Designing a minibinder against a Flavobacterium amidase

The target is N-acetylmuramoyl-L-alanine amidase from Flavobacterium, possibly just one domain of it: MFPISPLFLTNHNRPGRKLSEHKALILHCTAKEREGADALAMRNYYNEKHYIDRQLMYASPHFLVDDTQIIQCLPEDEAGFHVGTAFYNYTPLARKLMGKQKSANNVTIGIEMCVNRDGNFDITLEQTIELTRYLAHKYHIDRTHILRHYDITRNECPKMLLDPMSWNKFLDRIFQTQPISHPAIHTQFKF

The starting binder is: MKKFEDYSEEEKKELAKKYYKHVKRKVKEDGKSPLAVNAMLGDNEELFTEAVNHFLKILEEEKK

The two are predicted to dock like this:
Amino acid sequence: MFPISPLFLTNHNRPGRKLSEHKALILHCTAKEREGADALAMRNYYNEKHYIDRQLMYASPHFLVDDTQIIQCLPEDEAGFHVGTAFYNYTPLARKLMGKQKSANNVTIGIEMCVNRDGNFDITLEQTIELTRYLAHKYHIDRTHILRHYDITRNECPKMLLDPMSWNKFLDRIFQTQPISHPAIHTQFKF
Amino acid sequence: MKKFEDYSEEEKKELAKKYYKHVKRKVKEDGKSPLAVNAMLGDNEELFTEAVNHFLKILEEEKK
């Protein structure tokens, strides 16, 4: 696994609020396929002000993963802005996960994969599996609480893991102890 | 102008869905991060209310 390089956000995308619990790990992708949209570029993107309809955008994962590094944007004991929605839009699974919390952001860690065209996604995916396994062990998070953005809010993210077979293979690799040589799924997800 | 907070709970559900559908479209069109679609609601109800009220004002102006 690549070393985790802390480059914490210094703007409004770091809420500073303590994470209430470490209940789940949430997988995302950047959906930014252009050349150069790697982990550092995405960290710098989140450390800038962006607007949708002239309204300040809030968005931040805890970890960004590309084919050369793992950047940590937020402390593991702080909340991020990665799975908030109107309370009405949360899935039943998300509502159960949240308990009495009003936002899934308060109980989750966000892990975001870069998908830039000039990167090797096979390496990115491998490093994401290793990071997810490390965090799952650290916080005693089982297979049922390794989830996608899709599982929380039905946003279609991460796109390459929406296929049930691909998702199950990803989960199998996190919780298996013996090597599995199945690089074909990595080749399928090149953008 | 009727504010988001003054709508019924059923109307608020519908408006929240419309707002998020609009944000999803803008995120894709502008090449923004998918995290922005669902980043703020529940964490800061005041900011969400301001965002929906701004969206409602945009819709009102576009009717002309």

Every structure and every change in binding described here comes from computation, not measurement.

What happens if the binder takes V27L in its first helix and K32R in the following loop? Predicted binding is about the same. The longer leucine settles against target I52 and M57, but the arginine, while keeping M57, gives up the lysine's contact with target H50 and its hydrogen bond to the Y51 backbone. Gain and loss may cancel, and the starting design remains the incumbent, the best so far.

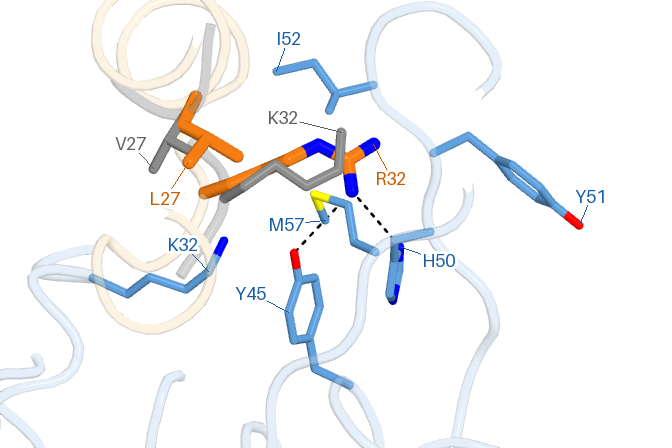
V27L and K32R near target H50, Y51, I52 and M57, with old side chains gray, new ones orange and target residues blue. In every panel, a dashed line is a polar contact in that particular model; the text follows the consensus of the predictions, so the two can differ.

Does an aromatic ring in the binder's loop, N38Y, make a difference? Hardly any is predicted. The asparagine hydrogen-bonds to target G84, T85 and T153. The tyrosine lies against A86, T153 and N155 and bonds to N89 and the T85 backbone, apparently trading one workable arrangement for another.

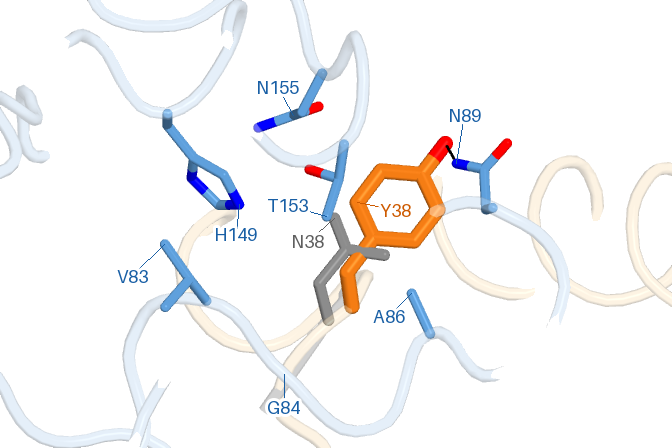
N38Y with target G84, A86, N89, T153 and N155.

How about A51T, in the binder's second helix? Expected binding is essentially unchanged. Alanine and threonine both only graze target Q55, so the added hydroxyl and methyl probably have little to work with.

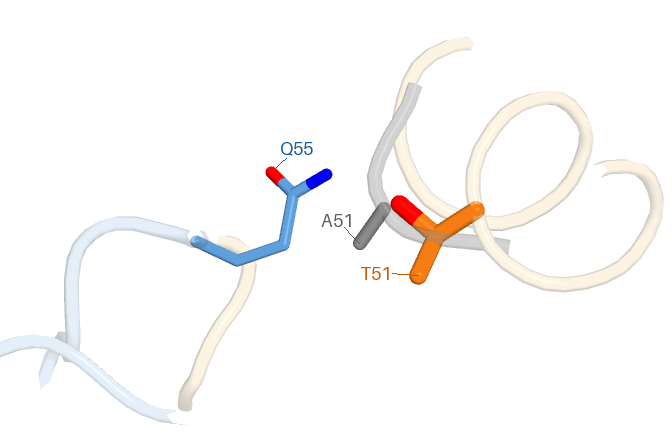
A51T beside target Q55.

Does side-chain branching matter in that helix, as tested by L47I? The mutant is expected to bind much like the incumbent. Both isomers rest on target Y58, whose ring seems content with either greasy shape.

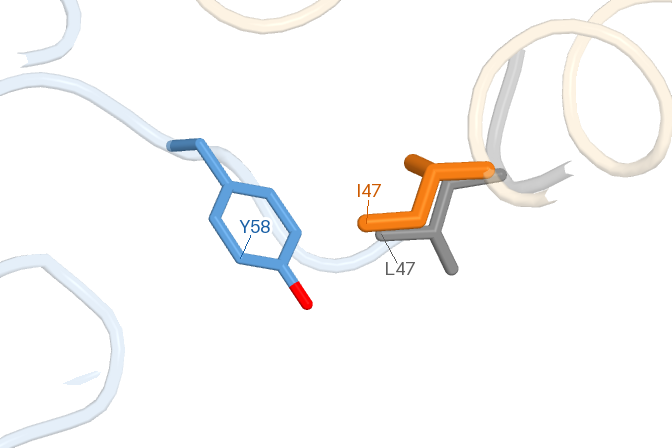
L47I beside target Y58.

What does a charge in the binder's loop, A39D, do? Predicted binding is stronger, and this mutant becomes the incumbent. Alanine simply sat against target Y58 and F81. Aspartate keeps F81 and hydrogen-bonds to N105 and to the backbone of H82, V83 and G84, while its own backbone bonds to T85. A carboxylate suits a run of backbone NH groups, which plausibly outweighs the backbone bond that binder N38 loses with G84.

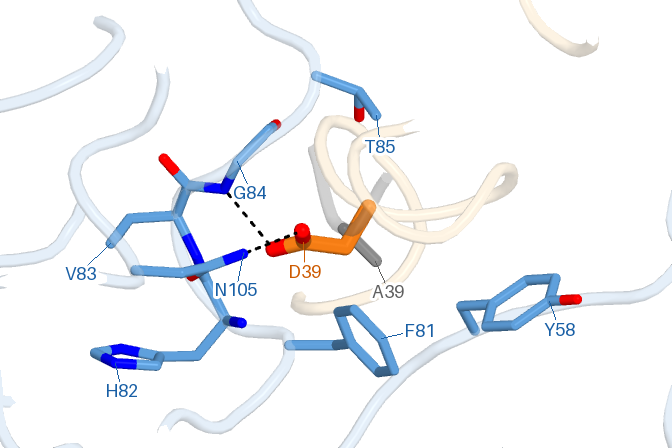
A39D with target Y58, F81, H82, V83, G84, T85 and N105.

Now make a nearby loop residue polar with L41Q: what follows? Predicted binding barely moves. In the incumbent, the leucine only brushes target Q55, Y58 and T85, and glutamine is similarly aloof, suggesting that little depends on a hydrophobic group here. The replacement is set aside.

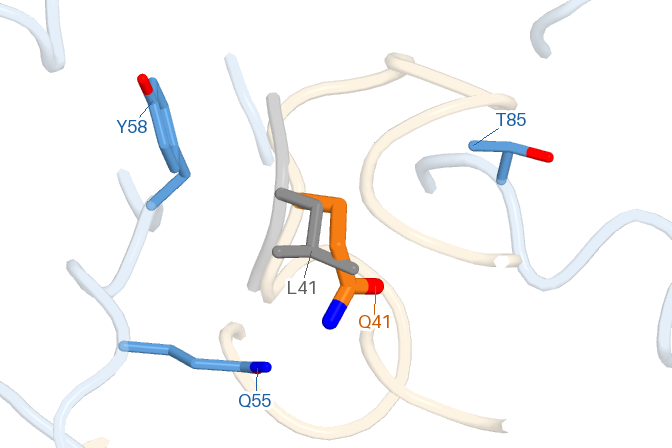
L41Q near target Q55, Y58 and T85.

What about D39V and G42S together in the loop? This mutant is expected to be a weaker binder. Valine cannot hydrogen-bond through its side chain, and the aspartate's network with target H82 to G84 and N105 disappears. The serine finds bonds to target T85, K102 and Y90, but binder N38 lets go of T85's backbone and T153. Losing the aspartate is the likely cost, though neither replacement is tested alone.

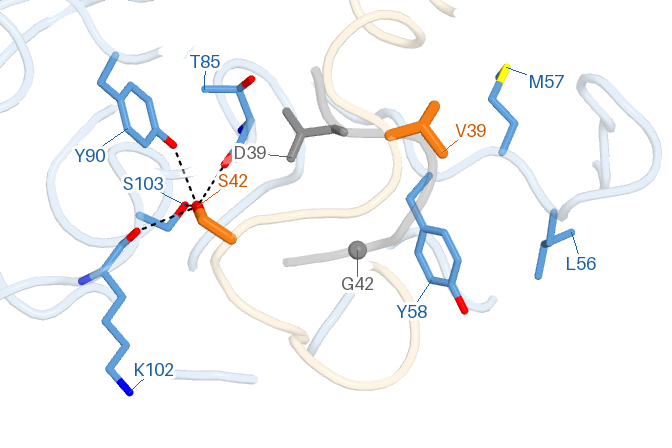
D39V and G42S with target Y58, T85, Y90, K102 and S103.

How does the target respond to L35F in the binder's loop? Predicted binding weakens. The leucine occupies a pocket formed by target H28, Y46, A59, S60, P61, H82 and E112, and phenylalanine touches the very same residues. Elsewhere, binder K13 leaves target Y88 and binder M40 leaves I52. Perhaps the rigid ring fits less comfortably, but the pocket contacts alone do not explain the result.

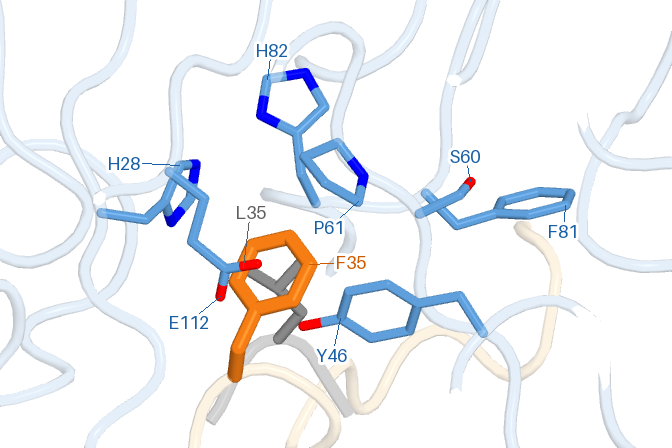
L35F among target H28, Y46, S60, P61, H82 and E112.

And a ring one position along, A36F, paired with L41Q? The pair is expected to make a stronger binder, and both replacements enter the incumbent. Alanine reached only target M57, whereas phenylalanine also meets Y45, H50, Y58 and A59, a largely aromatic patch well suited to a ring. The glutamine just skims Y58. Since L41Q alone made no real difference, the phenylalanine probably supplies the gain.

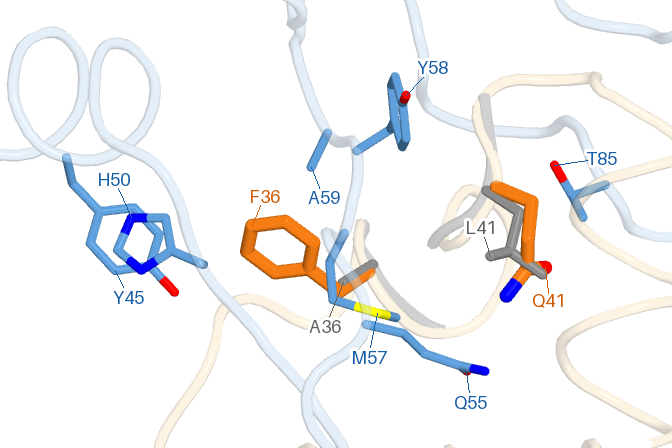
A36F and L41Q with target Y45, H50, Q55, M57, Y58 and A59.

What comes of combining F4Y, near the binder's N-terminus, with M40A in the loop? Predicted binding is weaker. Either ring at position 4 is only marginally in touch with target Y88. Methionine lay against target M57, while alanine sits by Y58 and F81. Shedding methionine's hydrophobic bulk could be the cost, but the two effects cannot be separated.

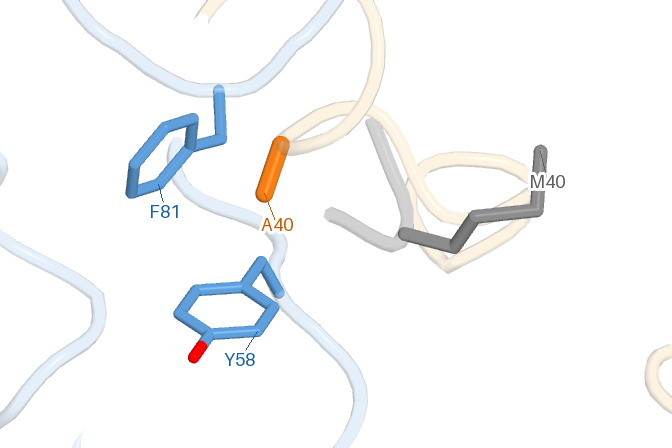
M40A near target Y58 and F81, with the old binder overlaid on the new pose.

Suppose that position changes by itself, as M40P? Again a weaker binder is expected. Like alanine, proline contacts target Y58 and F81 instead of M57, and it also constrains the backbone. Both results fit a preference for a long, flexible side chain, although the contacts do not establish why.

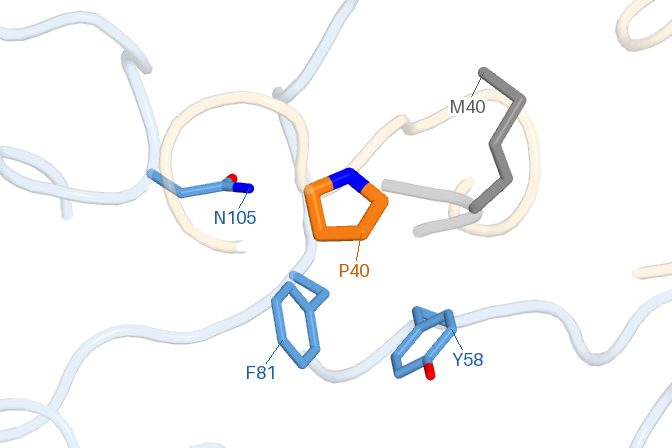
M40P near target Y58, F81 and N105, with the old binder overlaid on the new pose.

How much does a small loop replacement such as S33V matter? Predicted binding is far weaker. Serine touches target Y46 and hydrogen-bonds to it, while its backbone bonds to Y45. Valine retains only the backbone bond, and binder L35 loses touch with target E112. The small hydroxyl probably helps seat this part of the loop, a job a branched hydrocarbon cannot do.

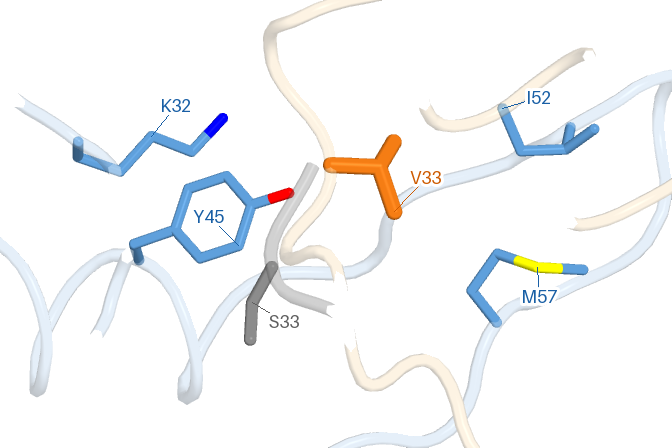
S33V near target K32, Y45, I52 and M57, with the old binder overlaid on the new pose.

What if a hydroxyl is added in the binder's second helix, with F48Y? The mutant is expected to be a stronger binder and takes over as incumbent. Its own contacts offer little explanation, since phenylalanine grazes target Y88 and tyrosine grazes A86. The benefit may be indirect: binder Y20 gains contact with target T85, binder K26 forms a salt bridge with target D53, and binder K32 meets target H50.

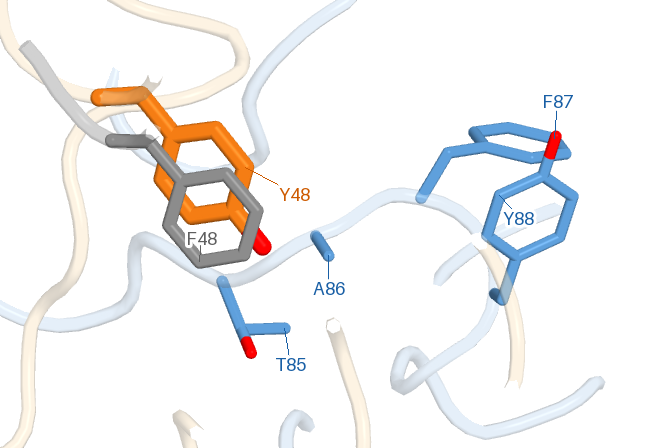
F48Y near target T85, A86, F87 and Y88.

Further along that helix, what does H54N change? Very little, as far as predicted binding goes. Asparagine preserves histidine's hydrogen bond to the target's D53 backbone and its contact with Q55, though it no longer leans on D53. Either polar group seems adequate, and histidine stays.

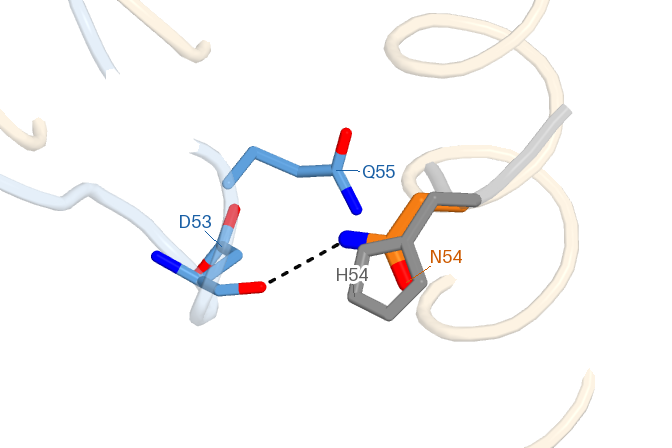
H54N with target D53 and Q55.

Where do the loop replacements G31E and L35V lead? To a mutant expected to be a much weaker binder. The backbone bond from position 31 moves from target K32 to R34. Valine touches only target T30 and Y46, leaving most of leucine's pocket behind, and the whole binder shifts, with its Y20 losing target T85 and T153. An underfilled pocket, the loss of glycine's flexibility, or both could be responsible.

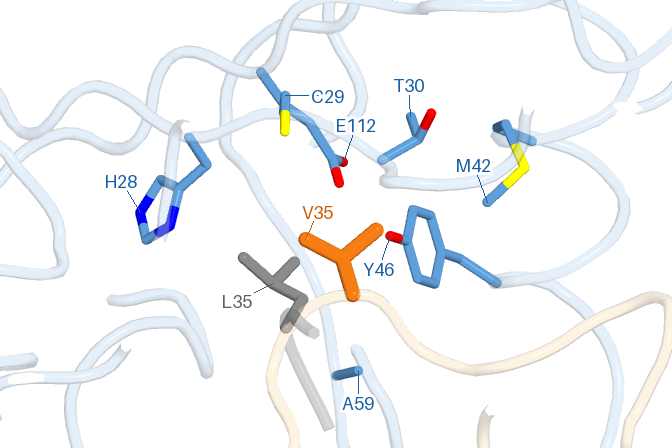
L35V with target H28, T30, Y46, A59 and E112.

What about offering target D53 a positive charge through I58K, in the binder's second helix? Predicted binding stays about level. Lysine keeps isoleucine's contact with D53 and adds a salt bridge, but binder K26 loses its own bridge to that aspartate. One partner seems merely to displace another, and isoleucine is retained.

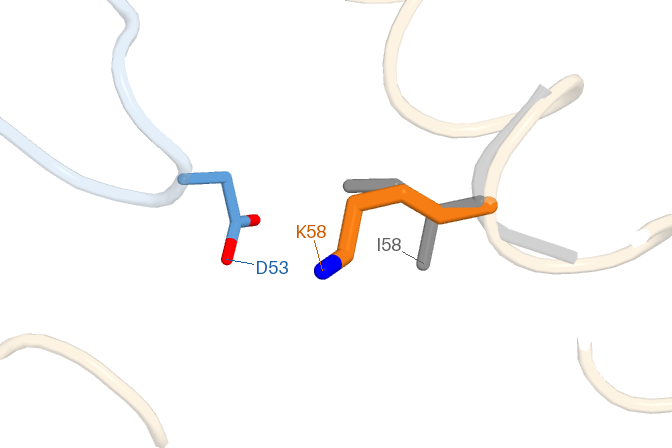
I58K beside target D53.

Does it matter if the binder's first helix trades a ring for an amide, with Y20Q? No clear change in binding is predicted. Tyrosine rests on target T85 and hydrogen-bonds to T153, while glutamine bonds to T85 and touches N89. This polar edge apparently accepts either, and the incumbent stands.

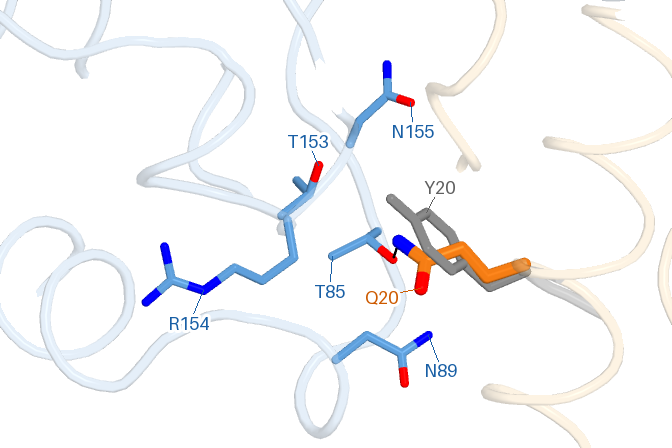
Y20Q with target T85, N89, T153 and N155.

The best design overall therefore carries A36F, D39 in place of alanine, L41Q and F48Y, and is expected to be a far stronger binder than the start. Its sequence is: MKKFEDYSEEEKKELAKKYYKHVKRKVKEDGKSPLFVNDMQGDNEELYTEAVNHFLKILEEEKK

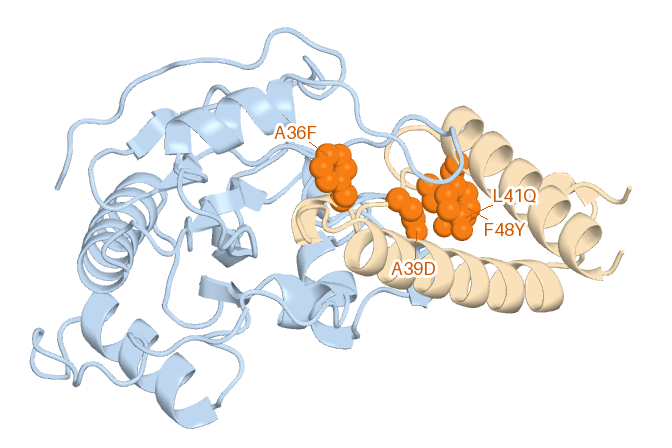
The final complex, with the target pale blue, the binder pale orange and side chains that differ from the start as orange spheres.

So what does this target want? The predictions favor an interface centered on the binder's loop. They favor a small hydroxyl at 33 for target Y46, leucine at 35 for the pocket lined by H28, P61 and H82, an aromatic ring at 36 against Y45, H50 and M57, and methionine at 40. They also favor aspartate at 39, with polar groups facing the target's H82 to T85 stretch. The exact pairing there is uncertain: in the final model, binder N38 takes over the bonds to the H82 to G84 backbone and N105, while D39 bonds to G84, T85 and A86. Binder D43, never varied, adds a salt bridge to target R17.

In the helices, the predictions favor tyrosine at 48, perhaps indirectly, and tolerate the replacements tried at 20, 47, 51, 54 and 58. They argue against valine at 33, phenylalanine at 35 and proline at 40. Valine at 35 or 39 and alanine at 40 also look unfavorable, though each was seen only alongside another replacement.